The target is a YwqK family antitoxin from a toxin-antitoxin system of Dasania, possibly just one domain of the protein. Its site is a surface of strands rich in aromatic residues and methionines, bordered by loops.

Target sequence: MKAIHFFTRLISVSLLCAHIHAQAQADFNCPEGTKKIGVAPPSGTQVKCLNEQGERHGPFWMWYSNGQMMQALQFKNGLEHGKQQAWFPNGNLMMEGVSIDGSRNKGFKYFNYYGEPVDIEFKTAP

We start from a 66-residue minibinder that lays two helices against this site.

Starting sequence: MSAEEEISLLFIKAFRLFGDLQDVRRKIKKSKDPKELESLKKEEEEIYSELVSTMKEMLKADPNAQ

Predicted starting complex, target first:
């Protein structure tokens, strides 16, 4: 009885490790012709792609020390271009929108720490 | 000051820094003067560093996110 419990615990630990290892994260893919810089948690907190001019080009991801995503940004030759997201340390969305050639003119949404939408003036909910 | 009030003030600061960062990056892309470009890149790095620091302070302010 105790020997069966012991083997069952060993098997469970192995399966848990396999699940953790296979945990899906969105792939961080640098565009062709760029250099990947940095590493994701637990080894680091930032990953980016640089073009030949040393400008950000492609995805840029950054994490808080607690492992939560801080920023998931997209760049084209040094300017924000594509989907932009940022989160609070508790995992709630802080902002998201689409930038075009460095401009956030349309479609950006902002939220307070509790997930409530806020206007452009960043007021806390009354 | 409560944690909620502190995080709200940090959020307002982060929003301003996001805007400043986009503005300086647009200036960098348009600049053709090597001296101006060097100054703008330094400014961009300083703004980004303060933005990251501001967001990291939110983590310190929230005991439940630690």
């Amino acid at each position: 009885m105790k020997a069966i419990h012991f083997f069952t615990r060993l098997i469970s630990v192995s399966l848990l490790c396999a699940h953790i290892h296979a945990q899906a994260q969105a792939d961080f893919n640098c565009p062709e012709g760029t250099k990947k810089i940095g590493v994701a948690p637990p080894s680091g907190t930032q990953v980016k792609c640089l073009n030949e001019q040393g400008e950000r080009h492609g995805p840029f991801w950054m994490w808080y020390s607690n492992g939560q995503m801080m920023q998931a940004l997209q760049f084209k030759n040094g300017l924000e271009h594509g989907k932009q997201q940022a989160w609070f340390p508790n995992g709630n969305l802080m902002m998201e929108g689409v930038s075009i050639d460095g401009s956030r003119n349309k479609g950006f949404k902002y939220f307070n720490y509790y997930g409530e939408p806020v206007d452009i003036e960043f007021k806390t909910a009354p | 000051m409560s944690a909620e009030e502190e995080i709200s003030l940090l959020f307002i600061k982060a929003f301003r820094l996001f805007g400043d960062l986009q503005d300086v990056r647009r200036k960098i892309k348009k600049s053709k003067d090597p001296k101006e470009l060097e100054s703008l890149k330094k400014e961009e790095e300083e703004i980004y560093s303060e933005l990251v620091s501001t967001m990291k302070e939110m983590l310190k302010a929230d005991p439940n996110a630690q």

All structures and binding outcomes here are predictions, with no experiment behind them. Each design changes the binder and is compared with the baseline, the best design up to that point.

## Design 1: I7V

Let's talk about I7V. The binder's Ile7, in helix 1, rests against target Tyr113. The change is predicted to hurt binding, and the baseline stays. No reliable pose emerges, though valine's shorter side chain may cover the ring less well.

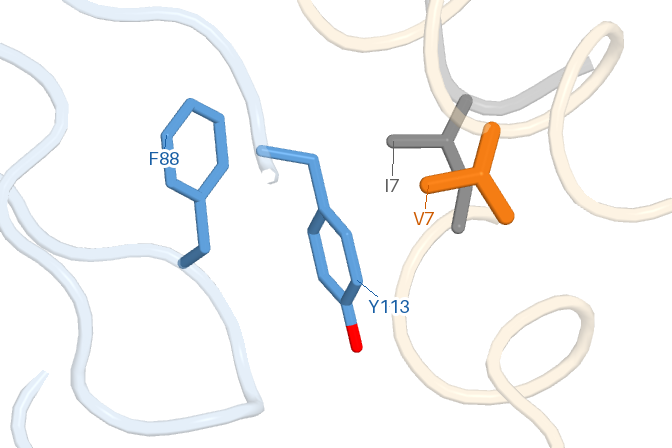
I7V near target Phe88 and Tyr113, with the old side chain gray, the new one orange and target residues blue. Dashes in these pictures mark polar contacts in a single prediction; some don't hold up in repeat predictions, and the text doesn't count them.

## Design 2: M58W

Met58, in binder helix 2, lies against target Phe88, Pro89 and Met94. Variant M58W is modelled as a severely compromised binder and is dropped. Its placement is uncertain; a rigid indole plausibly cannot fit where flexible methionine does.

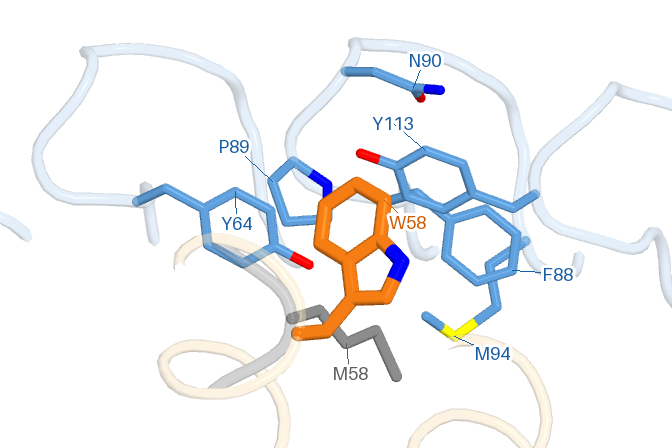
M58W laid onto the earlier pose, near target Phe88, Pro89 and Met94.

## Design 3: M55S

M55S replaces a helix 2 methionine that touches target Tyr64, Met70 and Met94. The change seems to hurt predicted binding badly, so Met55 stays. There is no trustworthy pose, but small, polar serine would probably leave this hydrophobic patch unfilled.

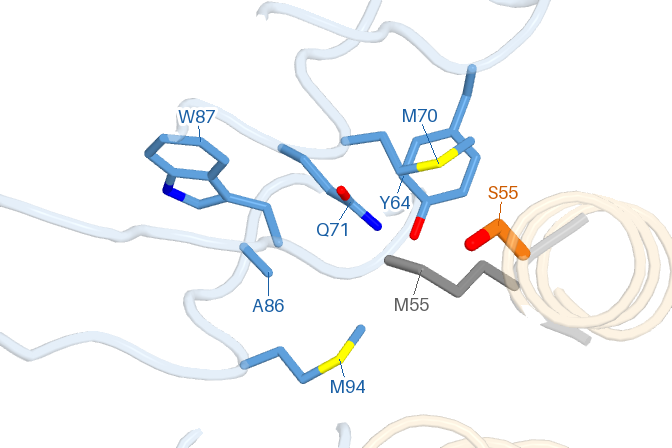
M55S with target Tyr64, Met70 and Met94.

## Design 4: F15M and L59I

Let's talk about F15M with L59I. In helix 1, Phe15 contacts target Tyr110, Ile120 and Phe122; in helix 2, Leu59 contacts target Tyr64, Asn66 and Pro89. The pair leaves predicted binding about the same and is not kept. Met15 adds target Met94, while Ile59 retains only Pro89. A gain may offset a loss, or neither may matter much.

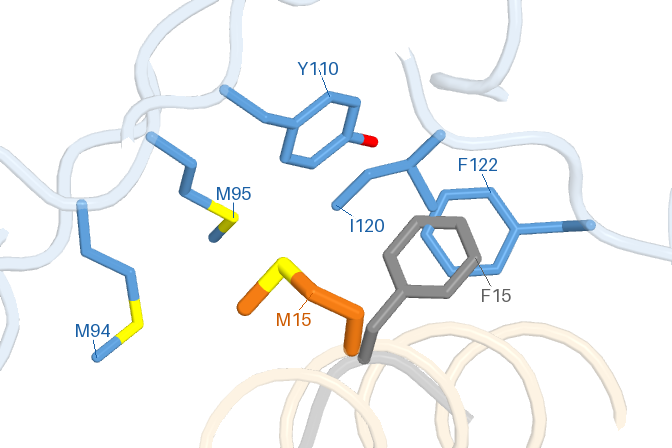
F15M with target Met94, Tyr110, Ile120 and Phe122.

## Design 5: E4M

Glu4, near the start of helix 1, leans on target Tyr114. Variant E4M is computed to be a much poorer binder and is set aside. With no dependable pose, contacts cannot explain why.

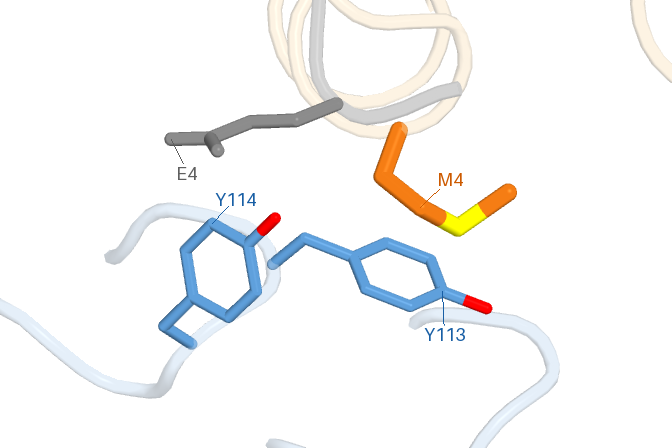
E4M beside target Tyr113 and Tyr114.

## Design 6: G19R and Q22A

G19R and Q22A both lie in helix 1. Gly19 has no steady partner, and Gln22 touches target Glu80 and Arg104. The changes seem to help predicted binding, and both enter the baseline. Arg19 meets target Thr124 and hydrogen-bonds to it, Ala22 makes no lasting contact, and binder Phe15 loses target Phe122. Both new residues favor a helix more than those they replace, which may contribute, but we cannot separate their effects.

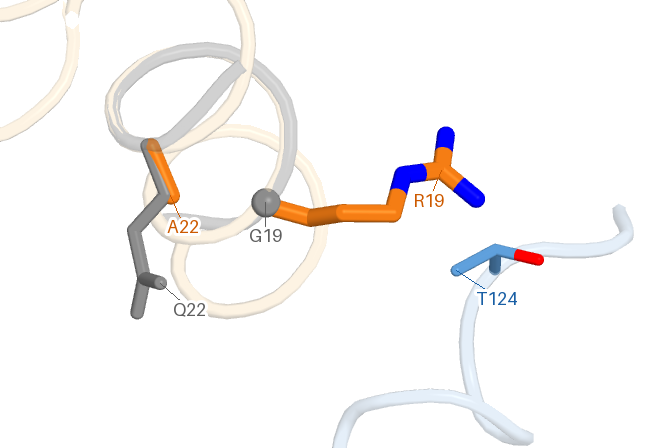
G19R and Q22A with target Thr124, the old binder laid onto the new pose.

## Design 7: I7W

Let's talk about I7W, which enlarges the binder residue resting on target Tyr113. It greatly hurts predicted binding, so Ile7 stays. Trp7 reaches target Phe88 as well as Tyr113, but binder Arg19 loses its hydrogen bond to Thr124, and binder Ala65 loses Asn66 and Pro89. The bulky ring may disturb how the whole binder sits.

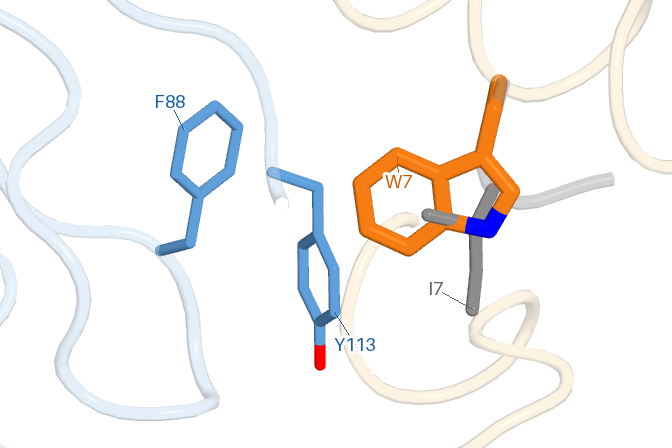
I7W with target Phe88 and Tyr113.

## Design 8: E4M and R25N

Here E4M is paired with R25N. Glu4 touches target Tyr114, while Arg25, in helix 1, forms a salt bridge with target Glu80 near the like-charged Arg56 and Arg104. The variant is modelled as a compromised binder and is dropped. Met4 keeps Tyr114, Asn25 only grazes target Gly102, and Arg19's hydrogen bond disappears. Losing the salt bridge could be costly, but E4M alone also fared poorly.

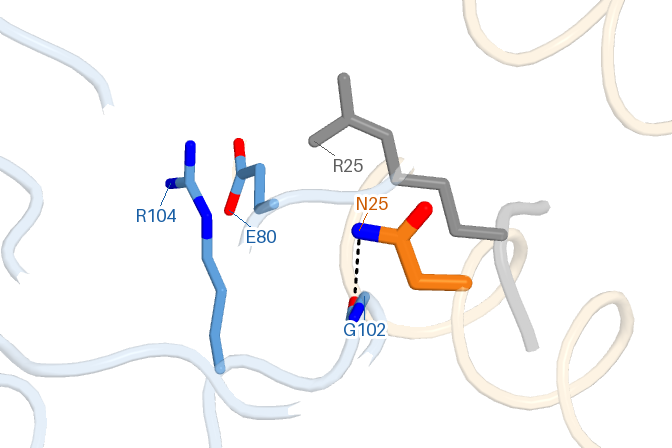
R25N near target Glu80, Gly102 and Arg104.

## Design 9: I7E and Y48T

I7E alters the contact with target Tyr113, and Y48T replaces a helix 2 tyrosine that touches and hydrogen-bonds to target Gln71. Together they seem to hurt predicted binding, and neither is kept. The pose shifts: Glu7 hydrogen-bonds to target Tyr114, and Thr48 merely brushes Met62. Binder Arg25 gains Arg56, Phe60 and Gln71, while binder Phe18 loses Met95 and Arg104. The new contacts apparently do not repay the lost packing.

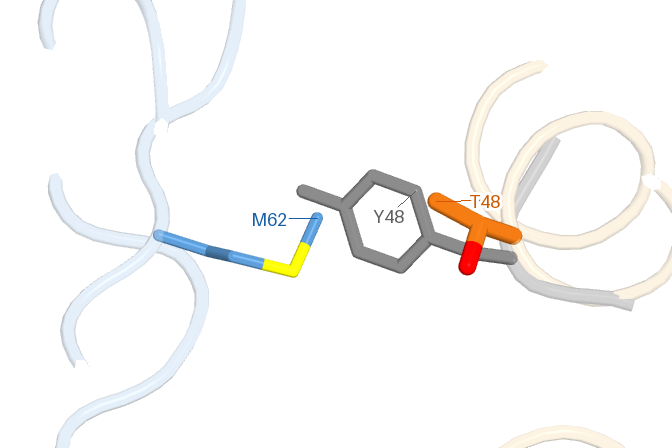
Y48T near target Met62, the old binder laid onto the new pose.

## Design 10: I7V

Let's talk about I7V on the present baseline, where Ile7 still touches target Tyr113. Again it hurts predicted binding and is dropped. Val7 contacts both Phe88 and Tyr113, so no missing partner explains the result. With smaller and larger replacements both faring worse, isoleucine's particular shape probably matters.

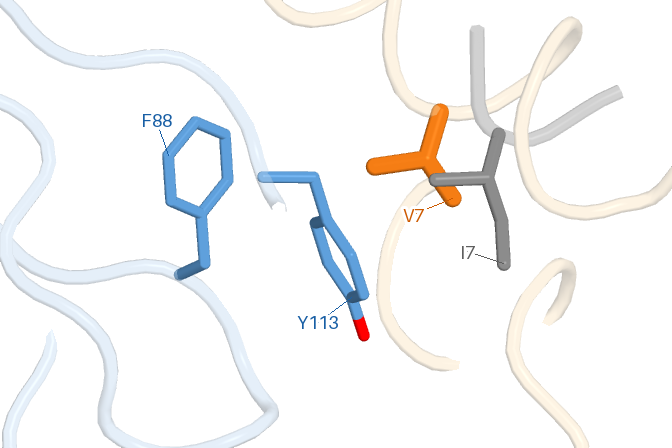
I7V with target Phe88 and Tyr113.

## Design 11: K56Q

The binder's Lys56, in helix 2, lies against target Met70. Variant K56Q is predicted to be an improved binder and becomes the baseline. Gln56 keeps that contact, and Arg19 loses its hydrogen bond to Thr124, so contacts do not explain the gain. A neutral side chain may be easier to hold beside a methionine.

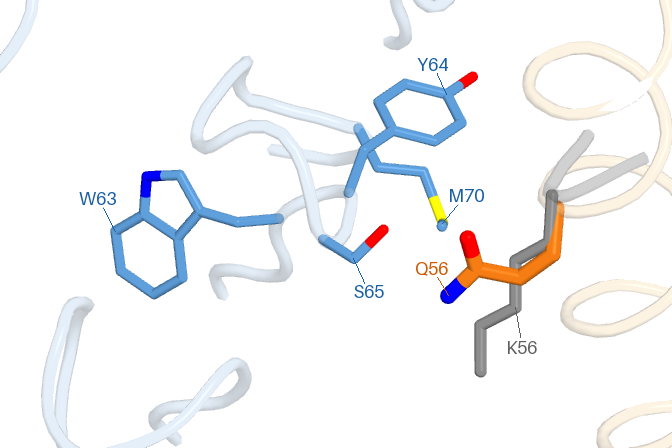
K56Q near target Tyr64 and Met70.

## Design 12: F11H and A65T

F11H replaces a helix 1 ring nestled among target Phe88, Met94, Phe111, Val118 and Ile120. A65T alters a loop residue that touches target Pro89 and hydrogen-bonds through its backbone to Asn66. The pair seems to hurt predicted binding greatly and is discarded. Thr65 keeps those contacts and adds Asn90, but His11 reaches only Phe88 and Asn112, and binder Ile7 and Phe15 also lose contacts. A polar ring in a hydrophobic pocket is the likelier cause, though it is not tested alone.

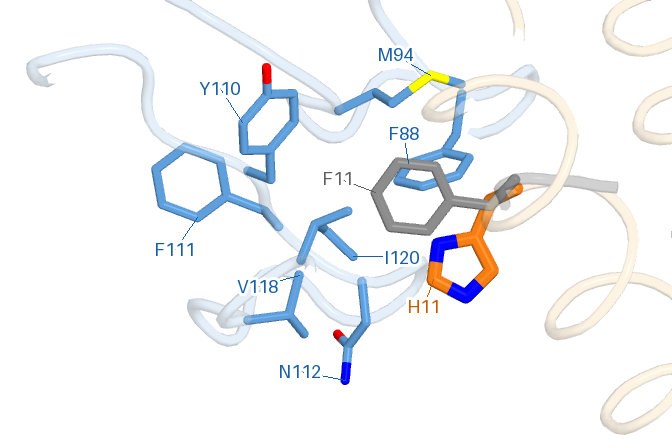
F11H among target Phe88, Met94, Phe111, Asn112, Val118 and Ile120.

## Design 13: F15L

Let's talk about F15L. Phe15 now contacts target Tyr110, Ile120, Glu121 and Thr124. The change helps predicted binding and is carried forward. Leu15 keeps Tyr110 and Ile120, exchanging the polar partners for Met94, Met95 and Phe122. Binder Arg19 gains Phe122 and a hydrogen bond to the Lys123 backbone, with smaller rearrangements around binder Ile7, Phe11 and Phe18. Compact leucine probably fits this hydrophobic patch better than a flat ring.

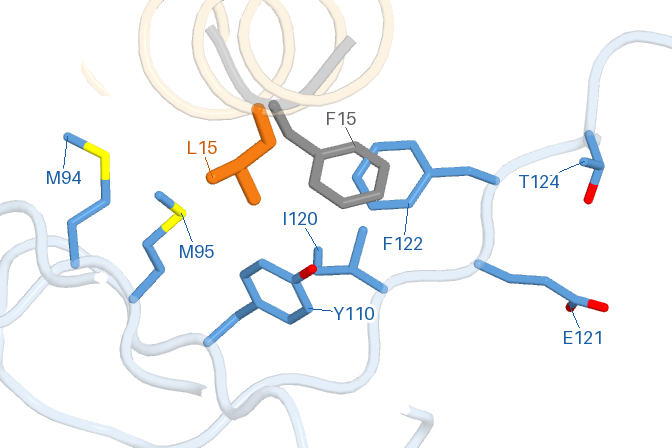
F15L with target Met94, Met95, Tyr110, Ile120 and Phe122.

## Design 14: R16W and L59F

R16W and L59F each introduce an aromatic ring. Arg16, in helix 1, touches target Phe122, and Leu59 touches Tyr64, Asn66 and Pro89. The variant is computed to be roughly equivalent to the baseline, which stands. Trp16 keeps Phe122 and Phe59 adds Ser65. Binder Asp62 gains a hydrogen bond to the Asn90 backbone, while Arg19 loses its bond to Lys123. Both positions seem to have room for bulk without rewarding it.

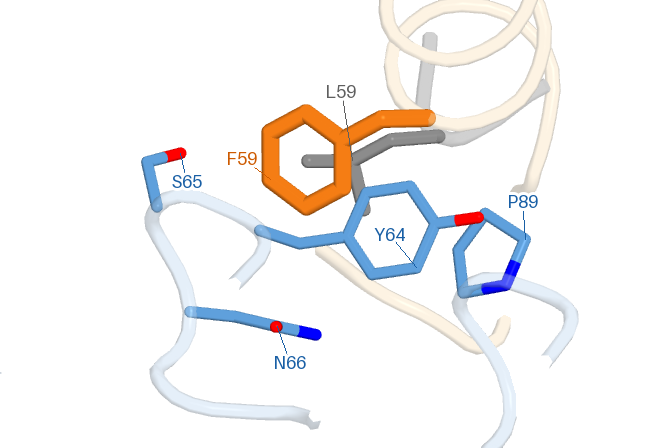
L59F with target Tyr64, Ser65, Asn66 and Pro89.

## Design 15: A3P

A3P changes a residue at the start of helix 1 with no steady target partner. It seems to do nothing to predicted binding and is not kept. Pro3 also stays clear of the target, and proline is often tolerated in a helix's first turn.

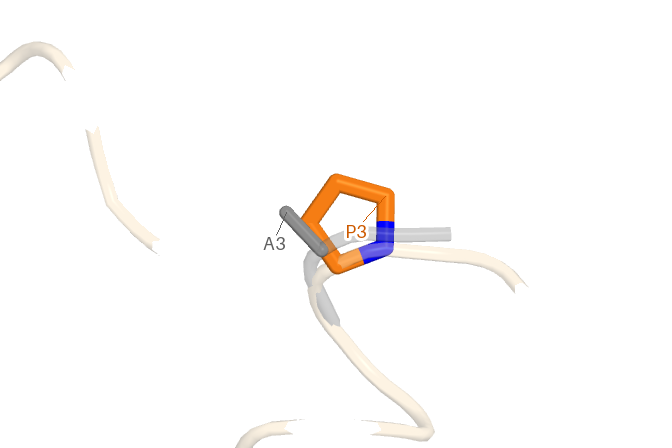
A3P, with no target residue close enough to draw.

## Design 16: E4M and Y48E

Let's talk about E4M with Y48E. Glu4 touches target Tyr114, and Tyr48 now rests on target Phe60 and hydrogen-bonds to Gln46. The pair helps predicted binding and joins the baseline. Met4 spans Tyr113 and Tyr114, Glu48 forms a salt bridge with target Arg56, and binder Arg25 regains its bridge to Glu80. An acid plausibly offsets the repulsion between binder Arg25 and target Arg56. E4M's earlier showings make Y48E the likelier contributor, but no design isolates it.

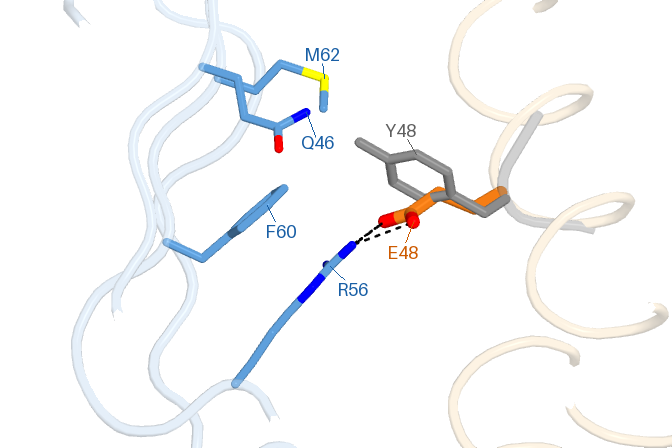
Y48E near target Gln46, Arg56 and Phe60.

## Design 17: L59M

Leu59 still lies against target Tyr64, Asn66 and Pro89. Variant L59M is predicted to bind about as well as the baseline, which is retained. Met59 has the same partners, suggesting that this spot accepts various nonpolar shapes.

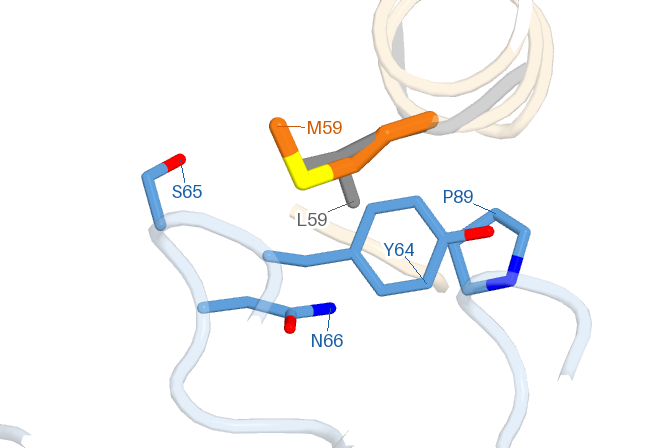
L59M with target Tyr64, Asn66 and Pro89.

## Design 18: R19A and K29N

R19A and K29N remove positive charges from helix 1. Arg19 touches target Phe122; Lys29 forms a salt bridge with target Glu55, hydrogen-bonds to the Asn77 backbone and touches Leu79. The pair seems to make little difference to predicted binding and is not adopted. Ala19 only skims Arg104 and Thr124, and Asn29 keeps just Leu79. Binder Asp23 and Arg26 gain hydrogen bonds to the target's Ala125 backbone, which may compensate.

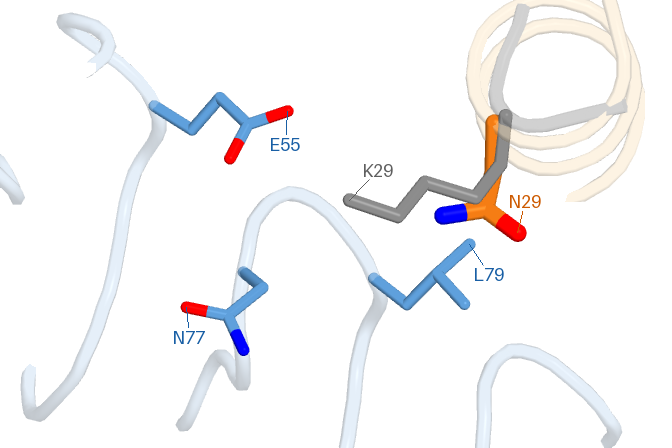
K29N with target Glu55, Asn77 and Leu79.

## What the target wants

The best design overall is design 16, carrying E4M, F15L, G19R, Q22A, Y48E and K56Q. It has a confidently modelled interface and is predicted to bind far better than the start.

Final sequence: MSAMEEISLLFIKALRLFRDLADVRRKIKKSKDPKELESLKKEEEEIESELVSTMQEMLKADPNAQ

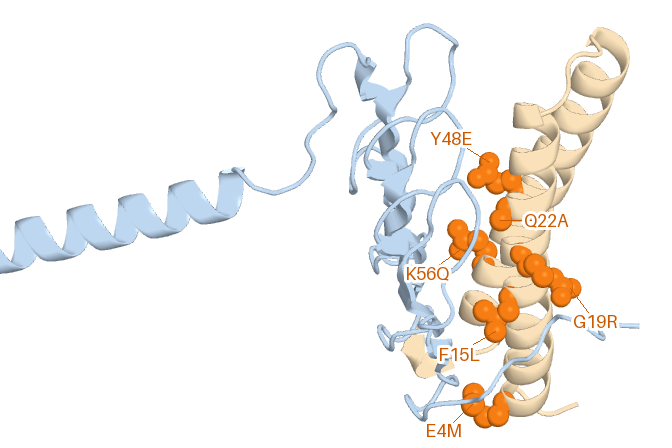
The final complex, with the target pale blue, the binder pale orange and side chains that differ from the start as orange spheres.

The predictions favor a hydrophobic core of well-fitted side chains. On helix 1, that means isoleucine at 7 against target Tyr113, phenylalanine at 11 among Phe88, Met94 and Phe111, and leucine at 15 beside Tyr110, Ile120 and Phe122. On helix 2, it means methionines at 55 and 58, flanking target Met94.

Around this core, they favor neutral glutamine at 56 and complementary charges: Arg25 facing target Glu80, and Glu48 facing target Arg56, although the evidence for these charges comes from paired changes. Position 59 accepts several hydrophobic residues, and 3, 16, 19 and 29 appear forgiving. Methionine at 4 depends on its context.

The predictions disfavor tryptophan at 7 or 58, valine at 7, serine at 55 and probably a polar ring at 11. Against this target, fit appears to matter more than added bulk or extra contacts.